Side-chain changes in a minibinder against single-stranded DNA-binding protein

The starting design was a 91-residue, three-helix minibinder with this sequence: MSYLEMLRGLAEVLWGIISEIDLIAEEYGDPEIRRRAKRMIGRLYMFYYEAVEALAAEESGEGEALRDVRRELNAMYREFLREVREYLRRR

Its target was single-stranded DNA-binding protein: MASLNRVELIGNLGRDPEIRYTPGGTAVASFSLATSEKVKNKSGEWETRTEWHNIVLYARLAEVAGEYLSKGKSVYLDGKLKTRKWQDRDGKDRYTTEIIGDKLLMLGSKNGSIPDGSDDQPSNSQAHEDIPHDDTDPF

Predicted starting complex, target first:
Amino acid sequence: MASLNRVELIGNLGRDPEIRYTPGGTAVASFSLATSEKVKNKSGEWETRTEWHNIVLYARLAEVAGEYLSKGKSVYLDGKLKTRKWQDRDGKDRYTTEIIGDKLLMLGSKNGSIPDGSDDQPSNSQAHEDIPHDDTDPF
Amino acid sequence: MSYLEMLRGLAEVLWGIISEIDLIAEEYGDPEIRRRAKRMIGRLYMFYYEAVEALAAEESGEGEALRDVRRELNAMYREFLREVREYLRRR
């Protein structure tokens, strides 16, 4: 039996990621991501409609999010839908659909921040230029 | 190639490499290898971020540019492997 559950988003963070840890020590990041589109309403006027997505990241991806992402950052995200059931204070069943991230690219920087230790990183520019390219690159 | 196809390709290469670096560091369980892994992951992120920004500014040749970025990301991965191999030889 074949099935597919995949979502791709390009959007902006609505808040700084909230970071927590599971009992086993695995990082978990949560944030909202806004996507917008322009649509023409029944009056013929263009309006912007924004959809908010609940994003959950785990492990290395969560750590990267906590280190490099902040409110307003633009990202590309690839993941899957997961709906969890919970009960509100009145005992009623509630359902929240989250997107569990699999891959993430940071697309822009409003603060001019550069990820991790620009002055502390060793320079190996000569090694890169001398390394032959291989058509069988593993990635 | 469209901009979206480029982003998909970069995401697959980048996170494939990061996942493999993390797996190697976990398999050895050595604090120095973990430190080198974290450092290389940071370098990979800086490089891809600058590359994506440059590619967004270009209007043509996106397929060739993605191939060049992919080659460089793989070269950085090979640099990590070389550093780990050298460290283990001297350990």
């Amino acid at each position: 039996m074949a099935s597919l559950n995949r979502v791709e988003l390009i959007g902006n963070l609505g808040r700084d990621p909230e970071i927590r840890y599971t009992p086993g020590g695995t990082a978990v990041a949560s944030f909202s991501l806004a996507t917008s589109e322009k649509v023409k309403n029944k009056s013929g006027e263009w309006e912007t409609r924004t959809e908010w997505h609940n994003i959950v990241l785990y492990a290395r991806l969560a750590e990267v999010a906590g280190e490099y992402l902040s409110k307003g950052k633009s990202v590309y995200l690839d993941g899957k839908l997961k709906t969890r059931k919970w009960q509100d204070r009145d005992g009623k069943d509630r359902y929240t659909t989250e997107i569990i991230g699999d891959k993430l690219l940071m697309l822009g920087s409003k603060n001019g921040s550069i990820p991790d230790g620009s002055d502390d990183q060793p320079s190996n520019s000569q090694a890169h230029e001398d390394i032959p390219h291989d058509d069988t690159d593993p990635f | 190639m469209s901009y979206l196809e480029m982003l998909r390709g970069l995401a697959e290469v980048l996170w494939g490499i990061i996942s493999e670096i993390d797996l190697i560091a976990e398999e050895y369980g050595d604090p120095e290898i973990r430190r080198r892994a974290k450092r290389m992951i940071g370098r990979l992120y800086m490089f891809y971020y600058e590359a994506v920004e440059a590619l967004a500014a270009e209007e043509s040749g996106e397929g060739e540019a993605l191939r060049d970025v992919r080659r460089e990301l793989n070269a950085m991965y090979r640099e990590f492997l070389r550093e780990v191999r050298e460290y283990l030889r001297r350990r």

Every complex described here was modelled, and every binding outcome was predicted from those models rather than measured.

Binder helix 1 lay across the target's strands. Its L4, L7, L10 and A11 covered the patch around target Y76 and L105, while its W15 rested against target L61, V64 and K103 and hydrogen-bonded to the backbone of target L104. Salt bridges joined binder R8 to target E8 and binder D22 to target R60. On helix 2, binder Y45 met target V64, and binder Y48 and Y49 followed the target from L105 to S109. Helices 1 and 3 together held the target's last residue, F139. Each mutant below was made from the working design, meaning the best design up to that point.

1. R39K+Y49F+E72K gave a large predicted loss against the starting design. Binder R39 and E72 had no lasting target contacts, whereas Y49 leaned on target M106 and hydrogen-bonded to the backbone of target G108 and S109. The mutant could not be placed reliably on the target. Removal of the tyrosine hydroxyl was a plausible cause, though the three changes were not tested separately.

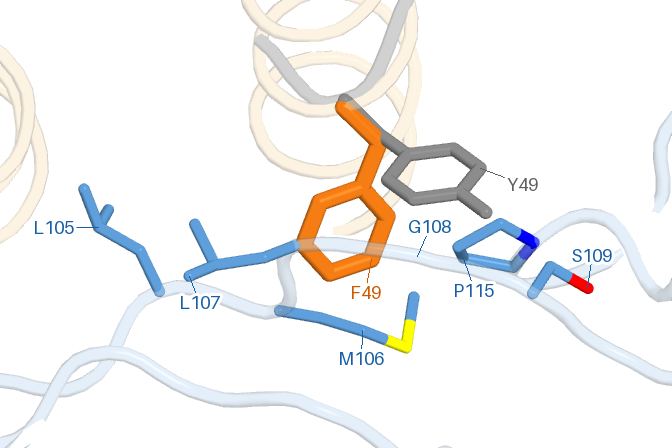
Y49F overlaid on the earlier pose near target M106, G108 and S109, with the old side chain gray, the new one orange and target residues blue. Here and below, any dashes link polar atoms that lie close in one sampled model; the discussion ignores those that don't recur across predictions.

2. S19K was predicted to boost binding and was carried forward. The short serine on binder helix 1 had no steady partner, but the longer, positively charged lysine formed a salt bridge with target D102. The binder also shifted, so that its Y45 hydrogen-bonded to the backbone of target M106 and its M46 met target Y68. The new charge pair probably helped, perhaps along with this reseating.

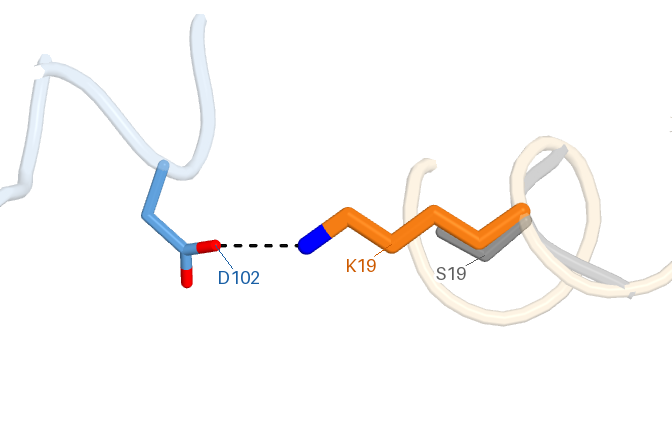
S19K beside target D102, with the old binder overlaid on the new pose.

3. S2L+D22E+N74D made a much poorer predicted binder than the working design, and no dependable pose emerged. Binder S2 sat in a loop without a regular partner, D22 paired with target R60, and N74 touched target D137 and F139, hydrogen-bonding to the latter's backbone. An aspartate at 74 may have been repelled by the target's acidic tail, or the longer glutamate may have fitted the salt bridge less well.

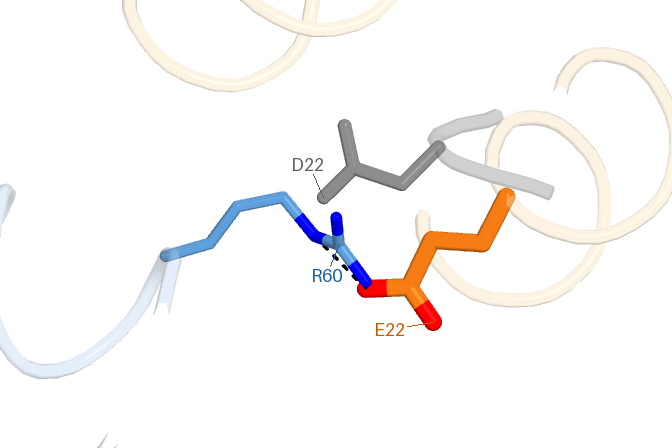
D22E beside target R60.

4. W15I was predicted to diminish binding sharply. The tryptophan, in the middle of binder helix 1, had lain against target L61, V64, K103 and L104 and hydrogen-bonded to the L104 backbone. Isoleucine is also hydrophobic, but it has neither the broad ring nor a side-chain hydrogen-bond donor. Losing these features probably explained why this single change left the binder's placement uncertain.

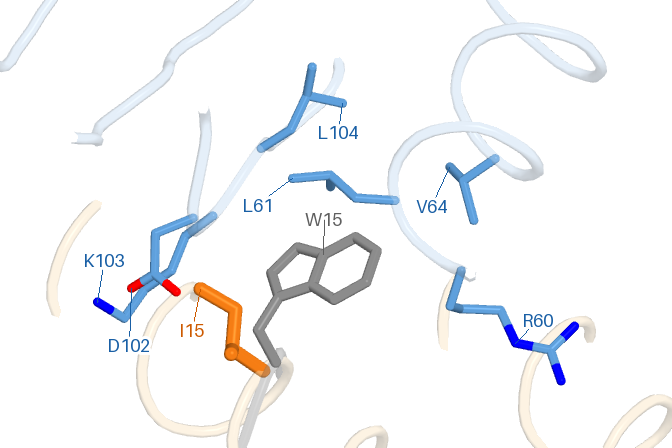
W15I overlaid on the earlier pose among target L61, V64, K103 and L104.

5. M1D+I17Y+D22W brought a large predicted loss, with no trustworthy pose. Binder M1 had only brushed target Q121 and P122, while on helix 1, I17 touched target F139 and D22 paired with target R60. Tryptophan could not keep that salt bridge, and tyrosine may have crowded the target's phenylalanine. The share of each change remained unknown.

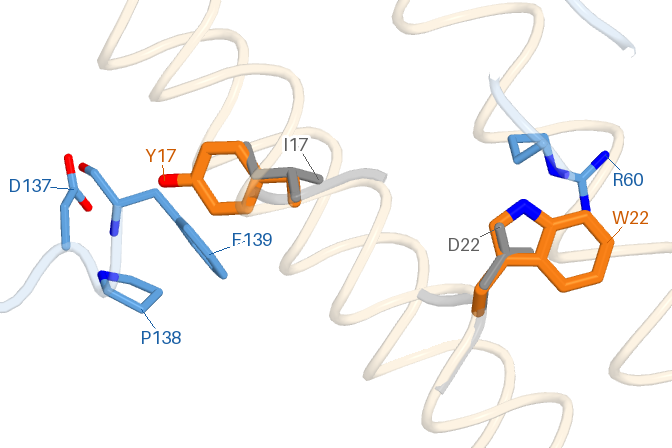
D22W and I17Y overlaid on the earlier pose near target R60 and F139.

6. S2A+E12K+I17L was a far poorer predicted binder and had no well-defined position on the target. Binder S2 had lacked a steady contact, E12 had grazed target K103, and I17 had rested on target F139. Reversing the charge at 12 put one lysine near another, which may have been unfavorable. Leucine also branches differently from isoleucine and might have fitted the target's ring less well.

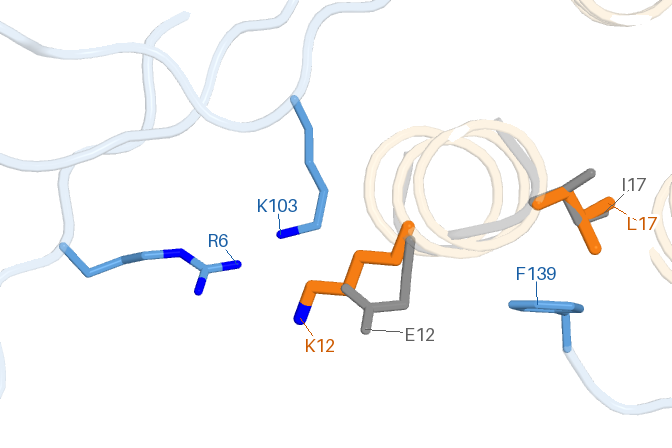
I17L and E12K overlaid on the earlier pose near target R6, K103 and F139.

7. R8I+I17L+N74Y was predicted to diminish binding greatly, and the model gave no reliable arrangement. Binder R8 had lain against target E8 and Y76, forming a salt bridge with the glutamate that isoleucine could not make. Binder I17 and N74 had both held target F139, from different helices. The mutant therefore altered two separate patches, and either could have accounted for the result.

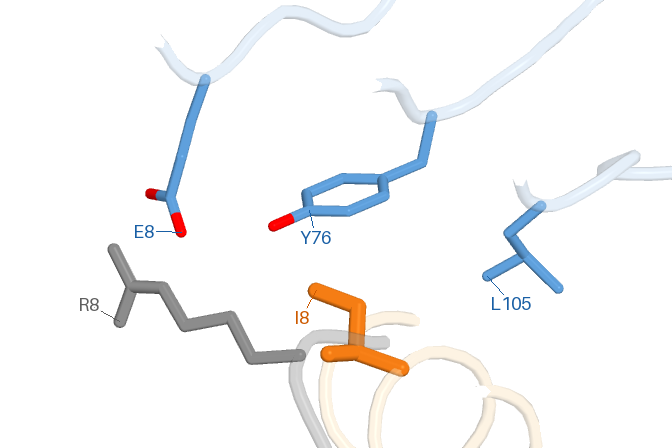
R8I near target E8, Y76 and L105.

8. Y49E produced a large predicted loss. In the working design, this helix 2 tyrosine lay against target M106. The glutamate instead formed a salt bridge with target K73, and the binder moved. Binder W15 stopped packing against target L104, binder Y45 lost its hydrogen bond to target M106, and binder M46 left target Y68. The new charge pair apparently did not repay the lost packing.

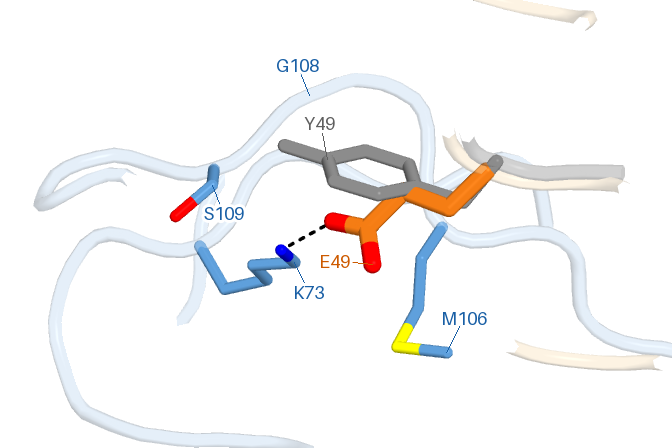
Y49E near target K73 and M106, with the old binder overlaid on the new pose.

9. L10W made a much poorer predicted binder. The helix 1 leucine had only light contact with target L105, and the larger tryptophan did no more. The pose shifted: binder N74 gained target P138, but binder Y45 and M46 both lost target Y68, and Y45 lost its hydrogen bond to target M106. Extra bulk on helix 1 seemed to have disturbed the seating of helix 2.

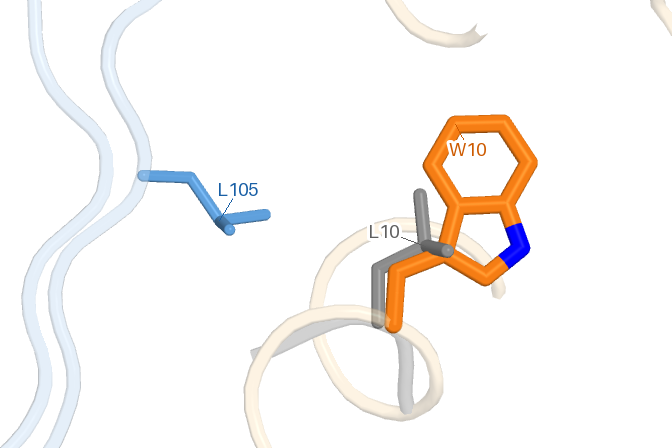
L10W beside target L105, with the old binder overlaid on the new pose.

10. R8H+L10A+I17K led to a large predicted loss and an unresolved pose. Binder R8 had engaged target E8 and Y76, L10 had skimmed target L105, and I17 had met target F139. Histidine, shorter and mostly neutral, was unlikely to preserve the salt bridge. Alanine offered less hydrophobic surface, and lysine put a charge at a nonpolar contact. Any of these could have contributed.

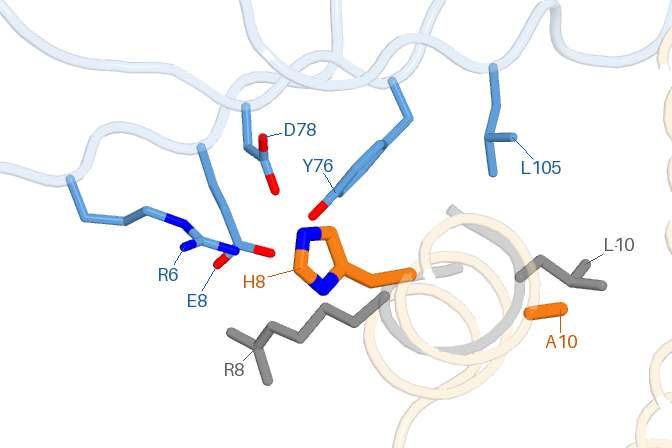
R8H and L10A overlaid on the earlier pose near target E8, Y76 and L105.

11. Y45L gave a predicted gain and joined S19K in the working design. The helix 2 tyrosine had touched target V64, Y68 and M106 and hydrogen-bonded to the M106 backbone. Leucine kept only target V64 and Y68, but the pose adjusted and binder L10 settled more fully against target L105. A compact aliphatic side chain may have suited this hydrophobic patch well enough to outweigh the lost hydrogen bond.

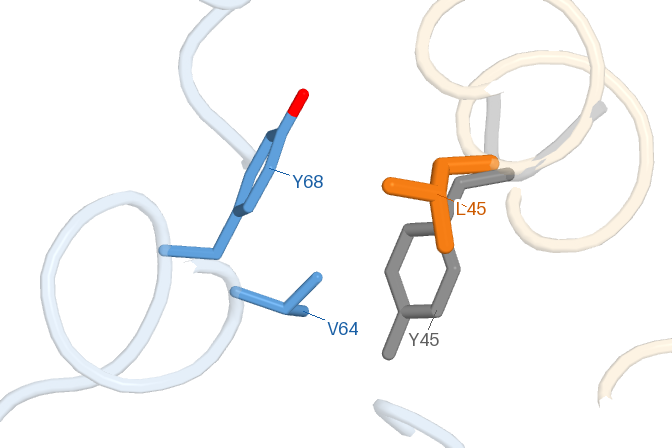
Y45L beside target V64 and Y68, with the old binder overlaid on the new pose.

12. L7D was predicted to diminish binding steeply relative to the new working design. The leucine, early in binder helix 1, had covered target Y76 and L105, whereas the mutant could not be positioned with confidence. Aspartate is shorter and charged, and stripping water from it against a largely nonpolar surface was probably costly.

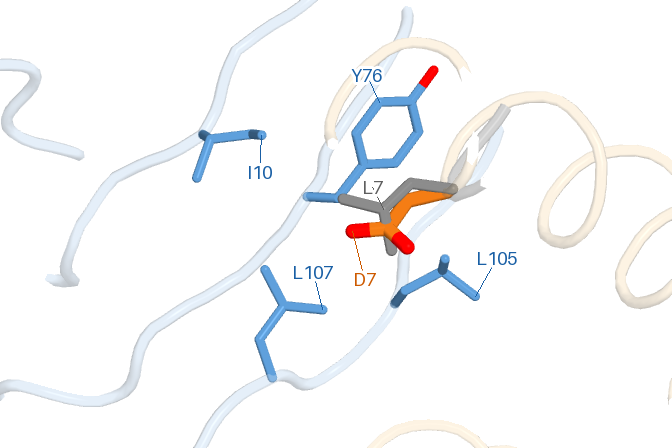
L7D overlaid on the earlier pose near target I10, Y76, L105 and L107.

13. W15R yielded a far poorer predicted binder, with no convincing pose. In the working design, binder W15 contacted target R60, L61, K103 and L104 and retained its backbone hydrogen bond. Arginine is large and can donate hydrogen bonds, but it would have brought positive charge near target R60 and K103. Together with W15I, this suggested that the site favored a broad, neutral ring.

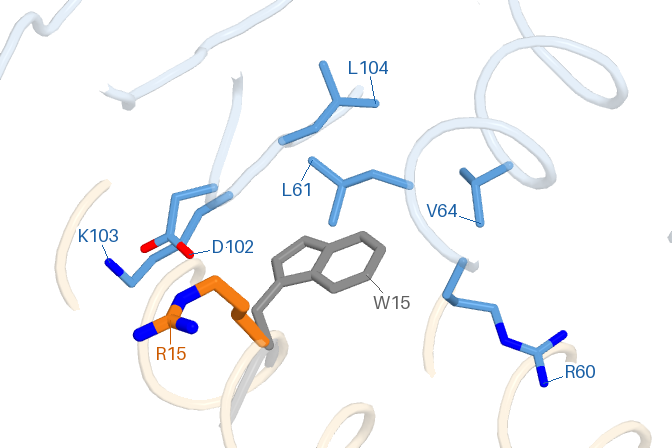
W15R overlaid on the earlier pose among target R60, L61, K103 and L104.

14. L10Y resulted in a large predicted loss. Binder L10 had by now been resting against target L105, which the tyrosine only grazed. Binder W15 also lost target R60, and binder Y49 lost target L107. As with L10W, an aromatic ring seemed to fit this position less well than leucine, with effects reaching other parts of the interface.

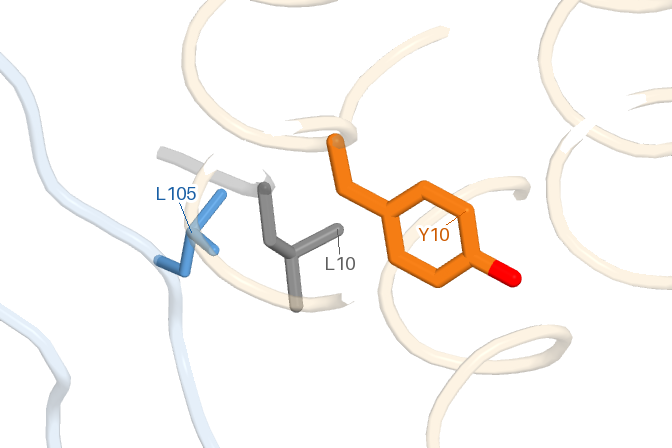
L10Y beside target L105.

15. G42M+E53Y+R82M was predicted to diminish binding severely and left the pose in doubt. On binder helix 2, G42 had no persistent contact and E53 only skirted target G108, S109 and K110. On helix 3, binder R82 just reached target I131. These sparse contacts did not explain so large an effect.

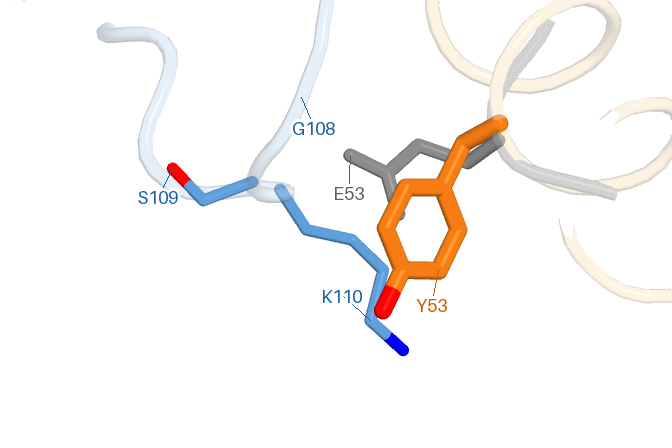
E53Y overlaid on the earlier pose near target G108, S109 and K110.

16. L4R+Y48Q+E50D made a better predicted binder and became the working design. Binder L4 had rested on target Y76, while the arginine only brushed target I10. On helix 2, Q48 preserved the tyrosine's contacts with target L105 and M106, including the backbone hydrogen bond. Binder D50 formed a salt bridge with target K110, where E50 had lacked a steady partner. Binder M46, Y49 and V52 gained target K110, Y68 and L107, respectively, while binder W15 lost target V64 and Y49 lost target L107. Closer engagement of helix 2 may have helped, but no single change could be credited.

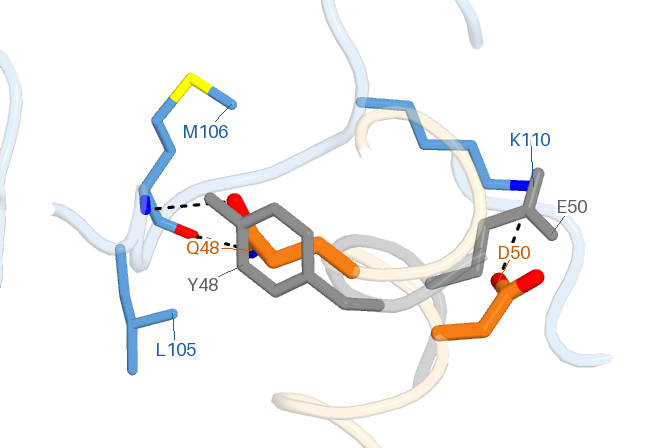
Y48Q and E50D near target L105, M106 and K110, with the old binder overlaid on the new pose.

The best design overall carried L4R+S19K+Y45L+Y48Q+E50D and was a far better predicted binder than the start, with a confidently modelled interface. Its sequence was: MSYREMLRGLAEVLWGIIKEIDLIAEEYGDPEIRRRAKRMIGRLLMFQYDAVEALAAEESGEGEALRDVRRELNAMYREFLREVREYLRRR

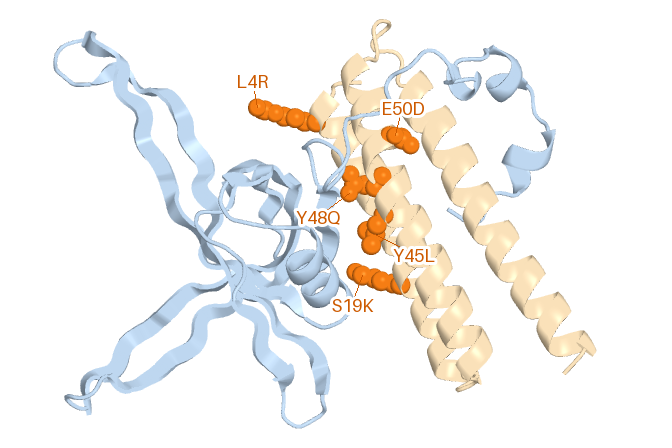
The whole final complex, with the target pale blue, the binder pale orange and the side chains that differ from the start as orange spheres.

Against this target, the predictions favored a hydrophobic center of well-matched shape. Single changes supported leucine at binder positions 7 and 10 against target L105, tryptophan at 15 beside the backbone of target L104, and leucine at 45 against target V64 and Y68. Tyrosine was preferred to glutamate at binder position 49, next to target M106. At binder position 48, either tyrosine or glutamine supplied the hydrogen bond to the target's backbone.

Around that center, the predictions favored complementary charges, most clearly binder K19 opposite target D102. The best design also paired binder R8, D22, D50, R71 and R78 with target E8, R60, K110, D134 and D137, respectively, and held target F139 with residues including binder I17, N74 and Y77. The case for these was less direct, since they were changed only in combination or not at all.

The predictions disfavored charged side chains at binder positions 7, 15 and 49, large aromatic rings at 10, and the smaller isoleucine in place of W15. They favored keeping that central packing in place while adding salt bridges from positions that had no steady partner.